# Fitting a helical minibinder to a bacterial cytidylyltransferase

A lone tyrosine marks this site, sitting on a target helix among glutamates and a histidine, near loops rich in proline and methionine. The target is a putative bacterial 3-deoxy-manno-octulosonate cytidylyltransferase, and the binder has 71 residues.

Target: MDKPRIVAISQARMTSTRLPGKVLMPAAGRPLLAHHLDRLSRTPGLDAVVLATTVNATDDPVAACAESLGIPVFRGDEQDVLGRFAGAAALARADLVVRVTADCPLIDPVLVGRLIADFRDDPSLDYLSIDSTRFPRGLDAEIFPRRLLDEAAANAVDPAEREHVTPYIYRRPERFRLGTALVPLEPVEPPDQRWCVDEPADYELVHRLIEALLTSNPAFGWQDCCKLLRDHPDWMDINRSVRQKTLH

Starting binder: RSRRERREELREAPEEFLAELGEVFADFDDEFNENGPDMSRDEKDELFDEVEEELQEIIDEFQEALKEIRQ

The two are predicted to dock like this:
């Protein structure tokens, strides 16, 4: 039996409700999307990274950014996120899919590598995730077999499942073996950190983290970000009022 | 309009779109890096509002251009 082919798929779009073009906004002279994809590409245990975006011409700059990094792009229907993910996984011939989203420019390759390793160590699992309530927000990743993504794409009728992809799996614990989500070894300090980028205040915080860390430590990880924020408690206030959206 | 002219416009419009985005992002990056540390919250909010407006205008103009080419 050959080793499973493990592919990370990230979705990105040019248009959003609060910050148009947010994935292309610059930090340290490069788009946030470029930081996201470069970091994801360094993940131990990944065989490939694919960007999923739409066929809309407004997403041409998103596709161009990924292509400039040598990352394959799948382009699909604007309204069908689940269909785009399934198409990207098929293009990449994935056996296992790591799902991320491009609103997480500080995605952590060491942490995603741990996710992959833990999933492979328990072959009974159908799904494993990083607990986004226990880590700083913006480190989210999920791993599952492509066969379940294909099943979801073929059968899901719930709009929430088509938009958010993995509720098809994790809302059916009677059918699917869900692993215990990865949590940090120690409580995160400072607490209540948010590194997803949805609003301008989020961009400001992430921009500061990248600008402060990238030159001196090009391989910086999430714990380096935490240390910087312990040294700069006023930075914690930058996006404190941004509300975290909940999936319902 | 000829088929050749339509093809040329469909090629040029995305290039113009990318160039305009690049200019907006470069101008924003220069301003934010140079002056950001000394900006008040109100000044930052104004800068982000300006950037949002410029980006939305560029997106809207591009979508309108494609609509006109295709009619």
């Amino acid at each position: 039996m050959d080793k499973p082919r493990i592919v990370a798929i990230s979705q990105a779009r040019m248009t959003s409700t609060r910050l148009p073009g947010k994935v292309l906004m610059p930090a340290a002279g490069r788009p946030l999307l470029a930081h996201h994809l470069d970091r994801l590409s360094r993940t131990p245990g990944l065989d490939a990274v694919v960007l999923a975006t739409t066929v809309n011409a407004t997403d041409d700059p998103v596709a161009a950014c990924a292509e400039s990094l040598g990352i394959p792009v799948f382009r699909g229907d604007e309204q069908d996120v689940l269909g785009r993910f399934a198409g990207a996984a098929a293009l990449a011939r994935a056996d296992l899919v790591v799902r991320v989203t491009a609103d997480c420019p500080l995605i952590d390759p060491v942490l995603v590598g741990r996710l992959i390793a833990d999933f492979r160590d328990d072959p009974s699992l159908d799904y494993l995730s990083i607990d986004s309530t226990r880590f700083p927000r913006g480190l989210d990743a999920e791993i599952f077999p492509r066969r379940l993504l294909d099943e979801a794409a073929a059968n899901a009728v719930d709009p929430a499942e088509r938009e958010h992809v993995t509720p098809y799996i994790y809302r059916r614990p009677e059918r699917f073996r869900l692993g215990t989500a990865l949590v940090p070894l120690e409580p995160v300090e400072p607490p209540d950190q948010r590194w997803c980028v949805d609003e301008p205040a989020d961009y400001e915080l992430v921009h500061r983290l990248i600008e402060a860390l990238l030159t001196s430590n090009p391989a910086f990880g999430w714990q380096d970000c935490c240390k910087l924020l312990r040294d700069h408690p006023d930075w914690m206030d930058i996006n404190r009022s941004v509300r975290q959206k909940t999936l319902h | 309009r000829s088929r050749r002219e339509r093809r040329e416009e469909l090629r040029e419009a995305p290039e113009e779109f990318l160039a305009e985005l690049g200019e907006v992002f470069a101008d924003f990056d220069d301003e934010f890096n140079e002056n950001g540390p000394d900006m008040s919250r109100d000044e930052k909010d104004e800068l982000f509002d300006e950037v949002e407006e410029e980006l939305q205008e560029i997106i809207d103009e591009f979508q309108e251009a494609l609509k006109e080419i295709r009619q």

Every structure and every effect on binding here is a computational judgment, not a measurement. Each round mutates the baseline, the best design so far.

## 1. Binder positions 41, 62 and 66

Problem: Take R41->N, F62->N and L66->I. R41 forms a salt bridge with target E204, F62 rests on target A57 and T58, and L66 grazes that A57. Is the variant predicted to bind more strongly or more weakly than the baseline?

Solution: Far more weakly, with no reliable placement on the target. Losing a charge pair or an aromatic surface could be responsible, but the mutations cannot be separated.

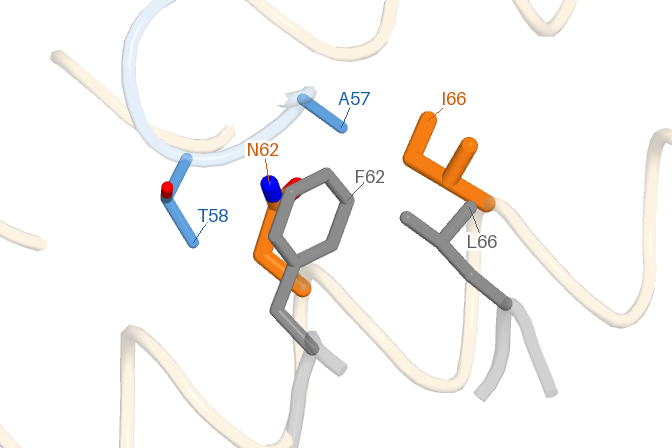
F62->N and L66->I near target A57 and T58, with old side chains gray, new ones orange and target residues blue. Only one of the repeated predictions is pictured each time, with dashes for its possible hydrogen bonds; the text counts only contacts that most of the models share.

## 2. Binder position 48

Problem: F48 lies against target P200 and Y203. Sort F48->V by predicted binding: stronger, weaker or unchanged.

Solution: Much weaker. Valine keeps Y203 but loses P200, and the binder shifts, giving up first-helix contacts with target M14, T58 and P61. Valine is probably too short to span both target rings.

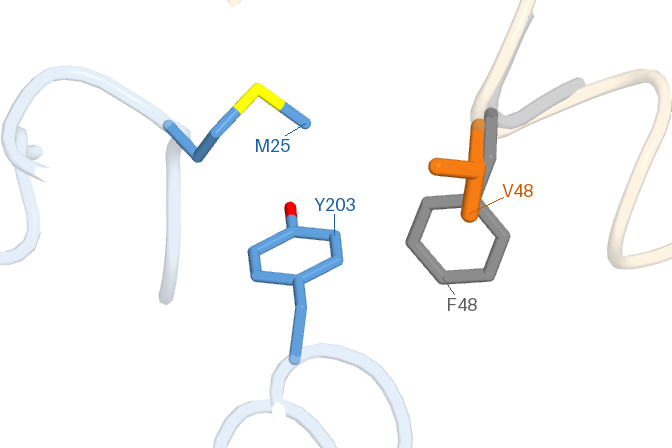
F48->V near target M25 and Y203, with the old binder overlaid on the new pose.

## 3. Binder position 17

Problem: F17 covers target T58 and P61. In which direction does F17->V push predicted binding?

Solution: Sharply downward, and no dependable pose emerges. Aromatic rings stack well against proline, so this lone mutation likely removes an anchor.

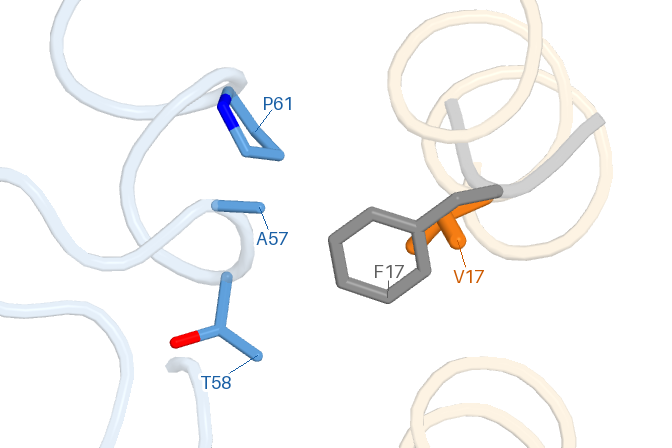
F17->V near target A57, T58 and P61, with the variant overlaid on the earlier pose.

## 4. Binder positions 32, 41 and 52

Problem: Consider F32->L, R41->K and E52->M. F32 contacts target Y203, E204 and H207, R41 pairs with that E204, and E52 touches target L19. True or false: predicted binding stays about equal?

Solution: False; it is far worse, and the binder's position is uncertain. Lysine preserves the charge, so leucine's shorter reach is a plausible suspect, though nothing isolates it.

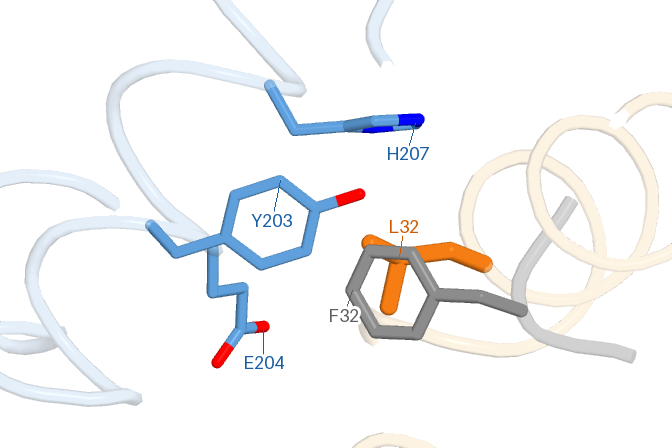
F32->L beside target Y203, E204 and H207.

## 5. Binder positions 25 and 52

Problem: Try F25->Q and E52->Q. F25 sits on target L24, M25 and P26, while E52 meets target L19. Should we expect a stronger or a weaker binder?

Solution: Neither; predicted binding is about the same, so the baseline stays. In a shifted pose, Q25 hydrogen-bonds to the target's L24 backbone and Q52 to its P20 backbone. Polar contacts with this loop may compensate for the lost ring.

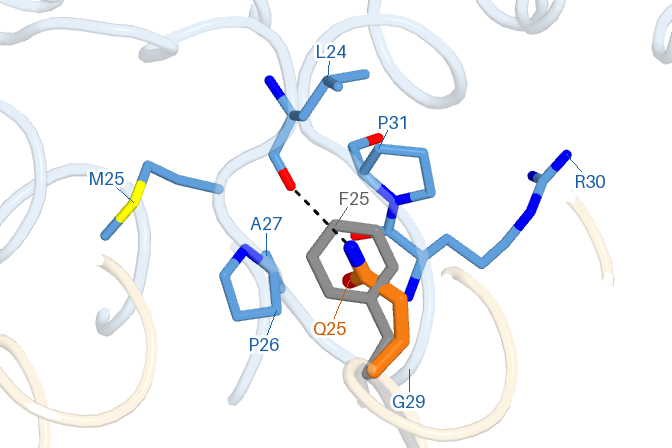
F25->Q near target L24, M25, P26 and P31, with the old binder overlaid on the new pose.

## 6. Binder positions 25, 28 and 55

Problem: Take F25->L, F28->Y and L55->M. F25 contacts target L24, M25 and P26, F28 contacts target M25, P26 and Y203, and L55 brushes target P20. Which bin fits the prediction: stronger, weaker or unchanged?

Solution: Much weaker, with no trustworthy pose. Leucine cannot hydrogen-bond as Q25 does, and tyrosine's hydroxyl may crowd the interface, but both ideas are conjecture.

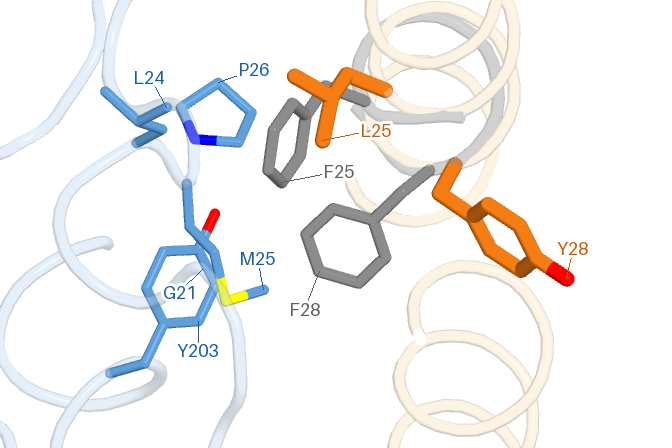
F25->L and F28->Y near target L24, M25, P26 and Y203, with the variant overlaid on the earlier pose.

## 7. Binder positions 45 and 59

Problem: D45 has no lasting target contact, and I59 leans on target M14. Which way do D45->A and I59->V move predicted binding?

Solution: Steeply downward, leaving the placement unresolved. Trimming the isoleucine may loosen its hydrophobic contact, although an indirect effect of A45 remains possible.

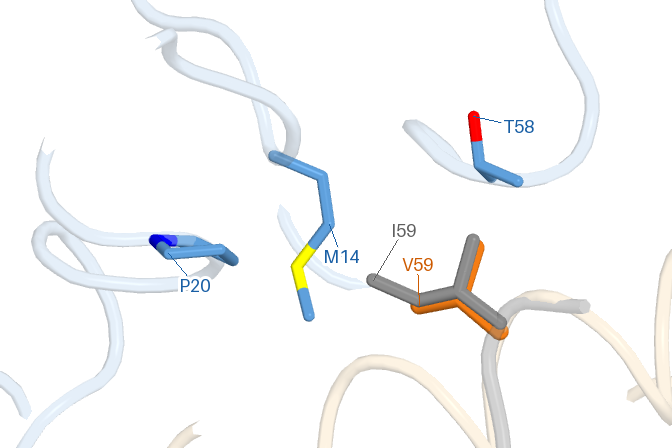
I59->V near target M14, P20 and T58.

## 8. Binder position 51

Problem: V51 makes no consistent target contact. True or false: V51->Y leaves predicted binding about equal?

Solution: False; the variant is predicted to bind better and becomes the baseline. Y51 lies against target M25 and hydrogen-bonds to the target's P20 backbone, while binder L55 settles onto that proline. Tyrosine apparently bridges a gap that valine cannot.

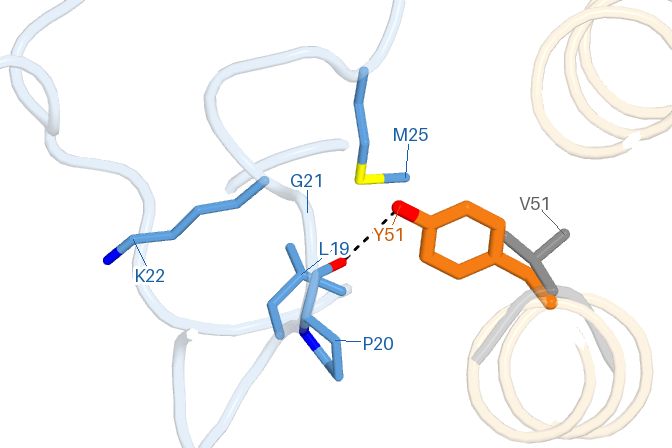
V51->Y beside target P20, G21 and M25.

## 9. Binder positions 27 and 51

Problem: Consider D27->E and Y51->V. D27 has no regular target partner, while Y51 engages target M25 and the P20 backbone. Is predicted binding stronger or weaker?

Solution: Weaker. Neither E27 nor V51 holds a target contact. Together with round 8, this points to the missing tyrosine as the likely cause.

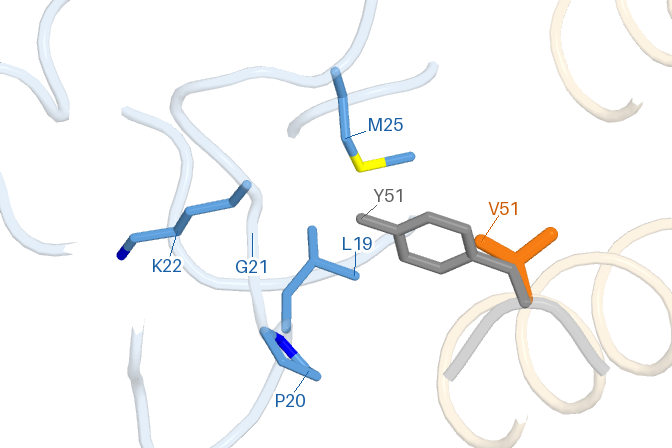
Y51->V beside target P20, G21 and M25.

## 10. Binder positions 33 and 55

Problem: N33 hydrogen-bonds to target H207, and L55 rests on target P20. Sort the pair N33->L and L55->Q: predicted stronger, weaker or unchanged?

Solution: Much weaker. The pose moves, with L33 against target H207 and E211 and Q55 only skimming target G21, L24 and M25. Losing either the hydrogen bond or the nonpolar cover on proline could explain it.

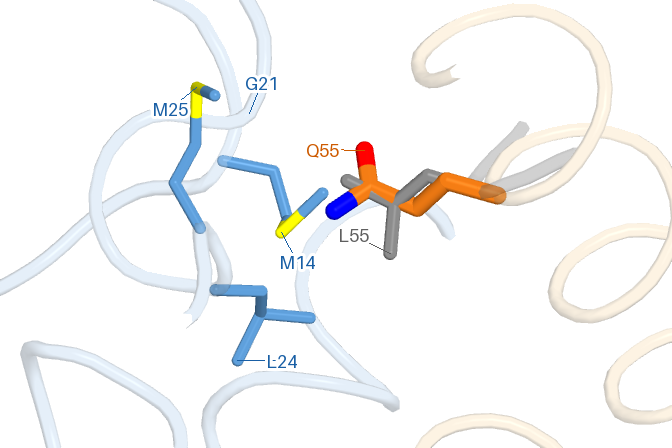
L55->Q near target G21, L24 and M25, with the old binder overlaid on the new pose.

## 11. Binder position 32

Problem: F32 spans target Y203, E204 and H207. Where does F32->M send predicted binding?

Solution: Far downward. M32 merely grazes H207, and binder N33 loses its hydrogen bond to that histidine. In this setting, flexible methionine seems unable to cover the surface the ring does.

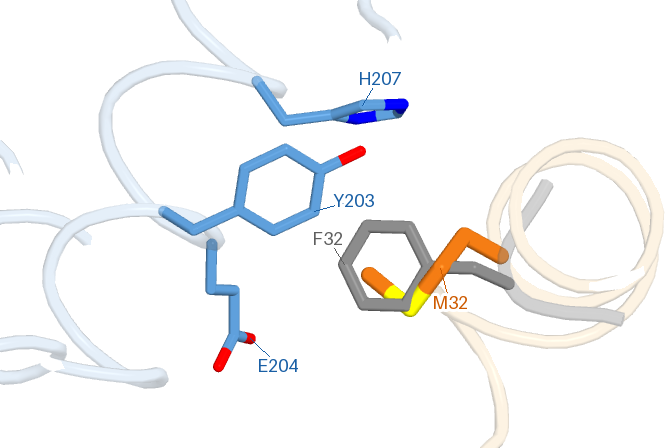
F32->M beside target Y203, E204 and H207.

## 12. Binder positions 25 and 66

Problem: Take F25->N and L66->K. F25 now contacts target L24 and M25, and L66 just reaches target A57. True or false: predicted binding is about equal?

Solution: False; it improves, and both mutations enter the baseline. N25 hydrogen-bonds to the target's L24 backbone and touches P26. K66 forms a salt bridge with target D60, despite the like charge of target R75 nearby. The binder also shifts, bringing its L21 onto target L24. Either new polar contact may help.

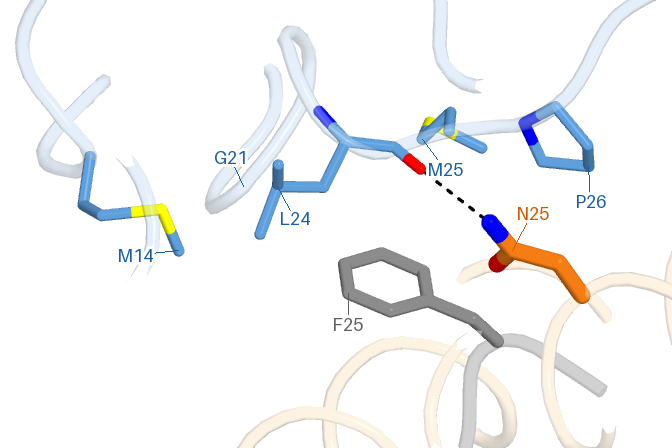
F25->N beside target L24, M25 and P26.

## 13. Binder positions 51 and 62

Problem: Try Y51->W and F62->V. Y51 now hydrogen-bonds to the target's L24 backbone and touches M25, while F62 covers target D60, P61 and A64. Do we predict a stronger or a weaker binder?

Solution: A weaker one. W51 contacts target G21, L24 and M25 without the hydrogen bond, and V62 loses steady contact altogether. Either loss might account for the drop.

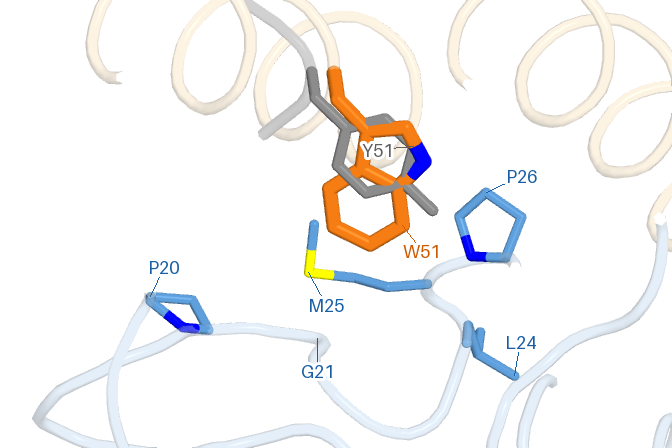
Y51->W beside target G21, L24 and M25.

## 14. Binder positions 14, 28 and 32

Problem: Consider P14->V, F28->L and F32->M. P14 brushes target A64, F28 contacts target M25, P26 and Y203, and F32 contacts target Y203, E204 and H207. Which bin is predicted: stronger, weaker or unchanged?

Solution: Stronger, and all three join the baseline. V14 still only brushes A64, and L28 keeps P26 and Y203. Unlike in round 11, M32 retains the ring's partners. Perhaps the shifted pose or the smaller neighbor at 28 lets methionine fit, but no mutation can be credited alone.

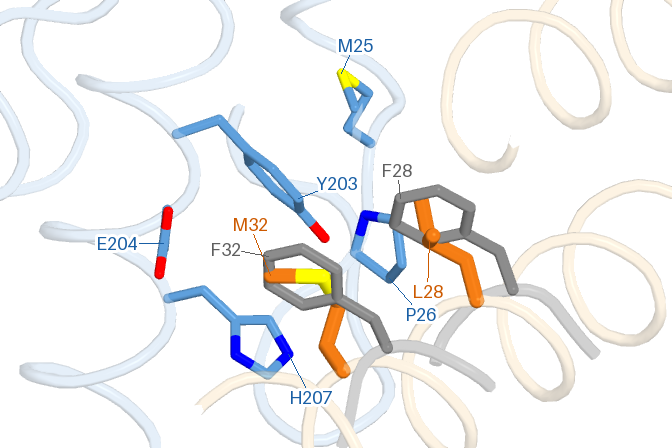
F32->M and F28->L near target P26, Y203, E204 and H207.

## 15. Binder position 52

Problem: E52 now lies against target P20. In which direction does E52->Q push predicted binding?

Solution: Essentially nowhere, so E52 stays. Glutamine makes the same contact, suggesting that shape matters more than charge here.

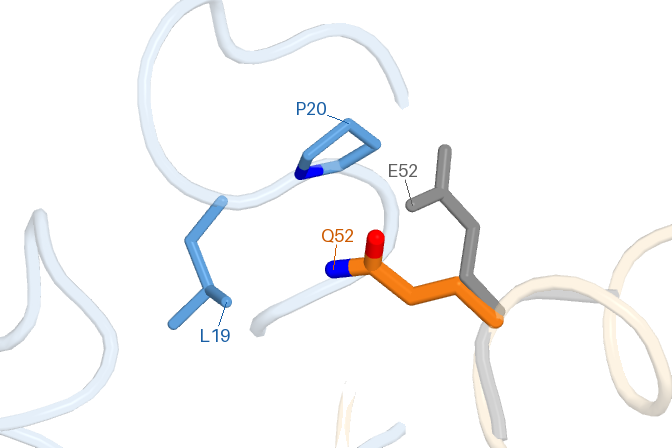
E52->Q beside target L19 and P20.

## 16. Binder positions 51, 62 and 63

Problem: Take Y51->K, F62->W and Q63->E. Y51 touches target M25, F62 touches target D60 and A64, and Q63 hydrogen-bonds to the target's A57 backbone. True or false: predicted binding is about equal?

Solution: False; it is far worse, with no credible pose. Lysine removes a ring, tryptophan adds bulk, and glutamate brings negative charge toward target D60. Any of these could contribute.

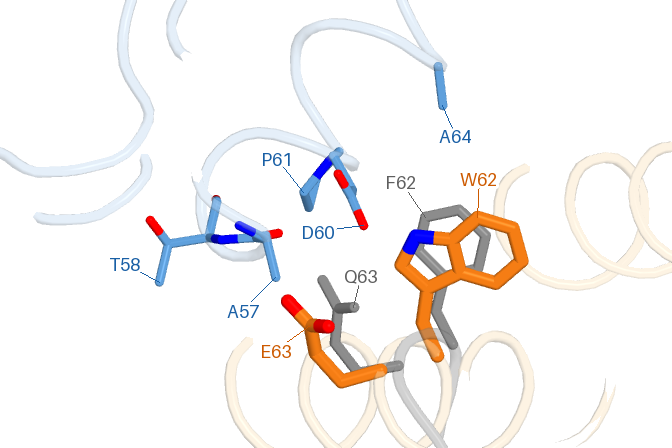
F62->W and Q63->E near target A57, D60 and A64, with the variant overlaid on the earlier pose.

## What this target wants

The best design comes from round 14 and carries P14->V, F25->N, F28->L, F32->M, V51->Y and L66->K. Its modelled interface is confident, and its predicted binding is far better than the starting binder's.

Final binder: RSRRERREELREAVEEFLAELGEVNADLDDEMNENGPDMSRDEKDELFDEYEEELQEIIDEFQEAKKEIRQ

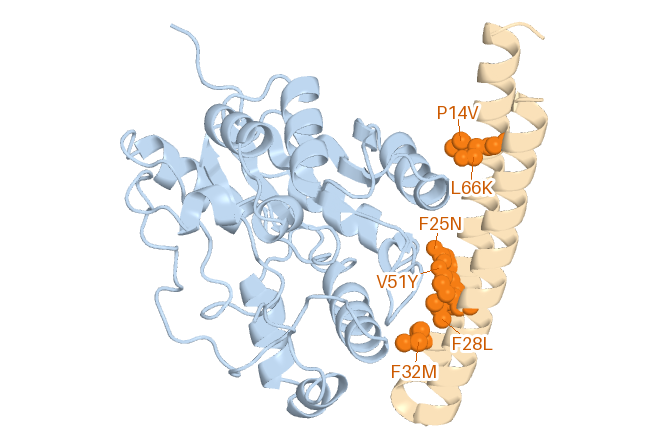
The final complex, with the target pale blue, the binder pale orange and side chains that differ from the start as orange spheres.

The predictions favor large aromatic binder residues over the target's prolines and methionine: F17 on P61, F48 across M25, P200 and Y203, and Y51 on M25. Single mutations support each choice. Binder I59 and F62, along the target helix from D60 to A64, also look worth keeping, though they change only in combinations.

Around target Y203, the predictions favor nonpolar side chains chosen together: binder L28 and M32 suit the final design, whereas M32 alone fares badly in an earlier one.

Polar binder residues complete the modelled interface. N25 and Q63 hydrogen-bond to the target backbone, D29 and N33 reach target H207 and E211, and K44 and K66 pair with target E204 and D60. Binder position 52 accepts glutamate or glutamine.

Above all, the predictions advise against shrinking the aromatic anchors to valine, or assuming that a mutation behaves alike once its neighbors and the pose change.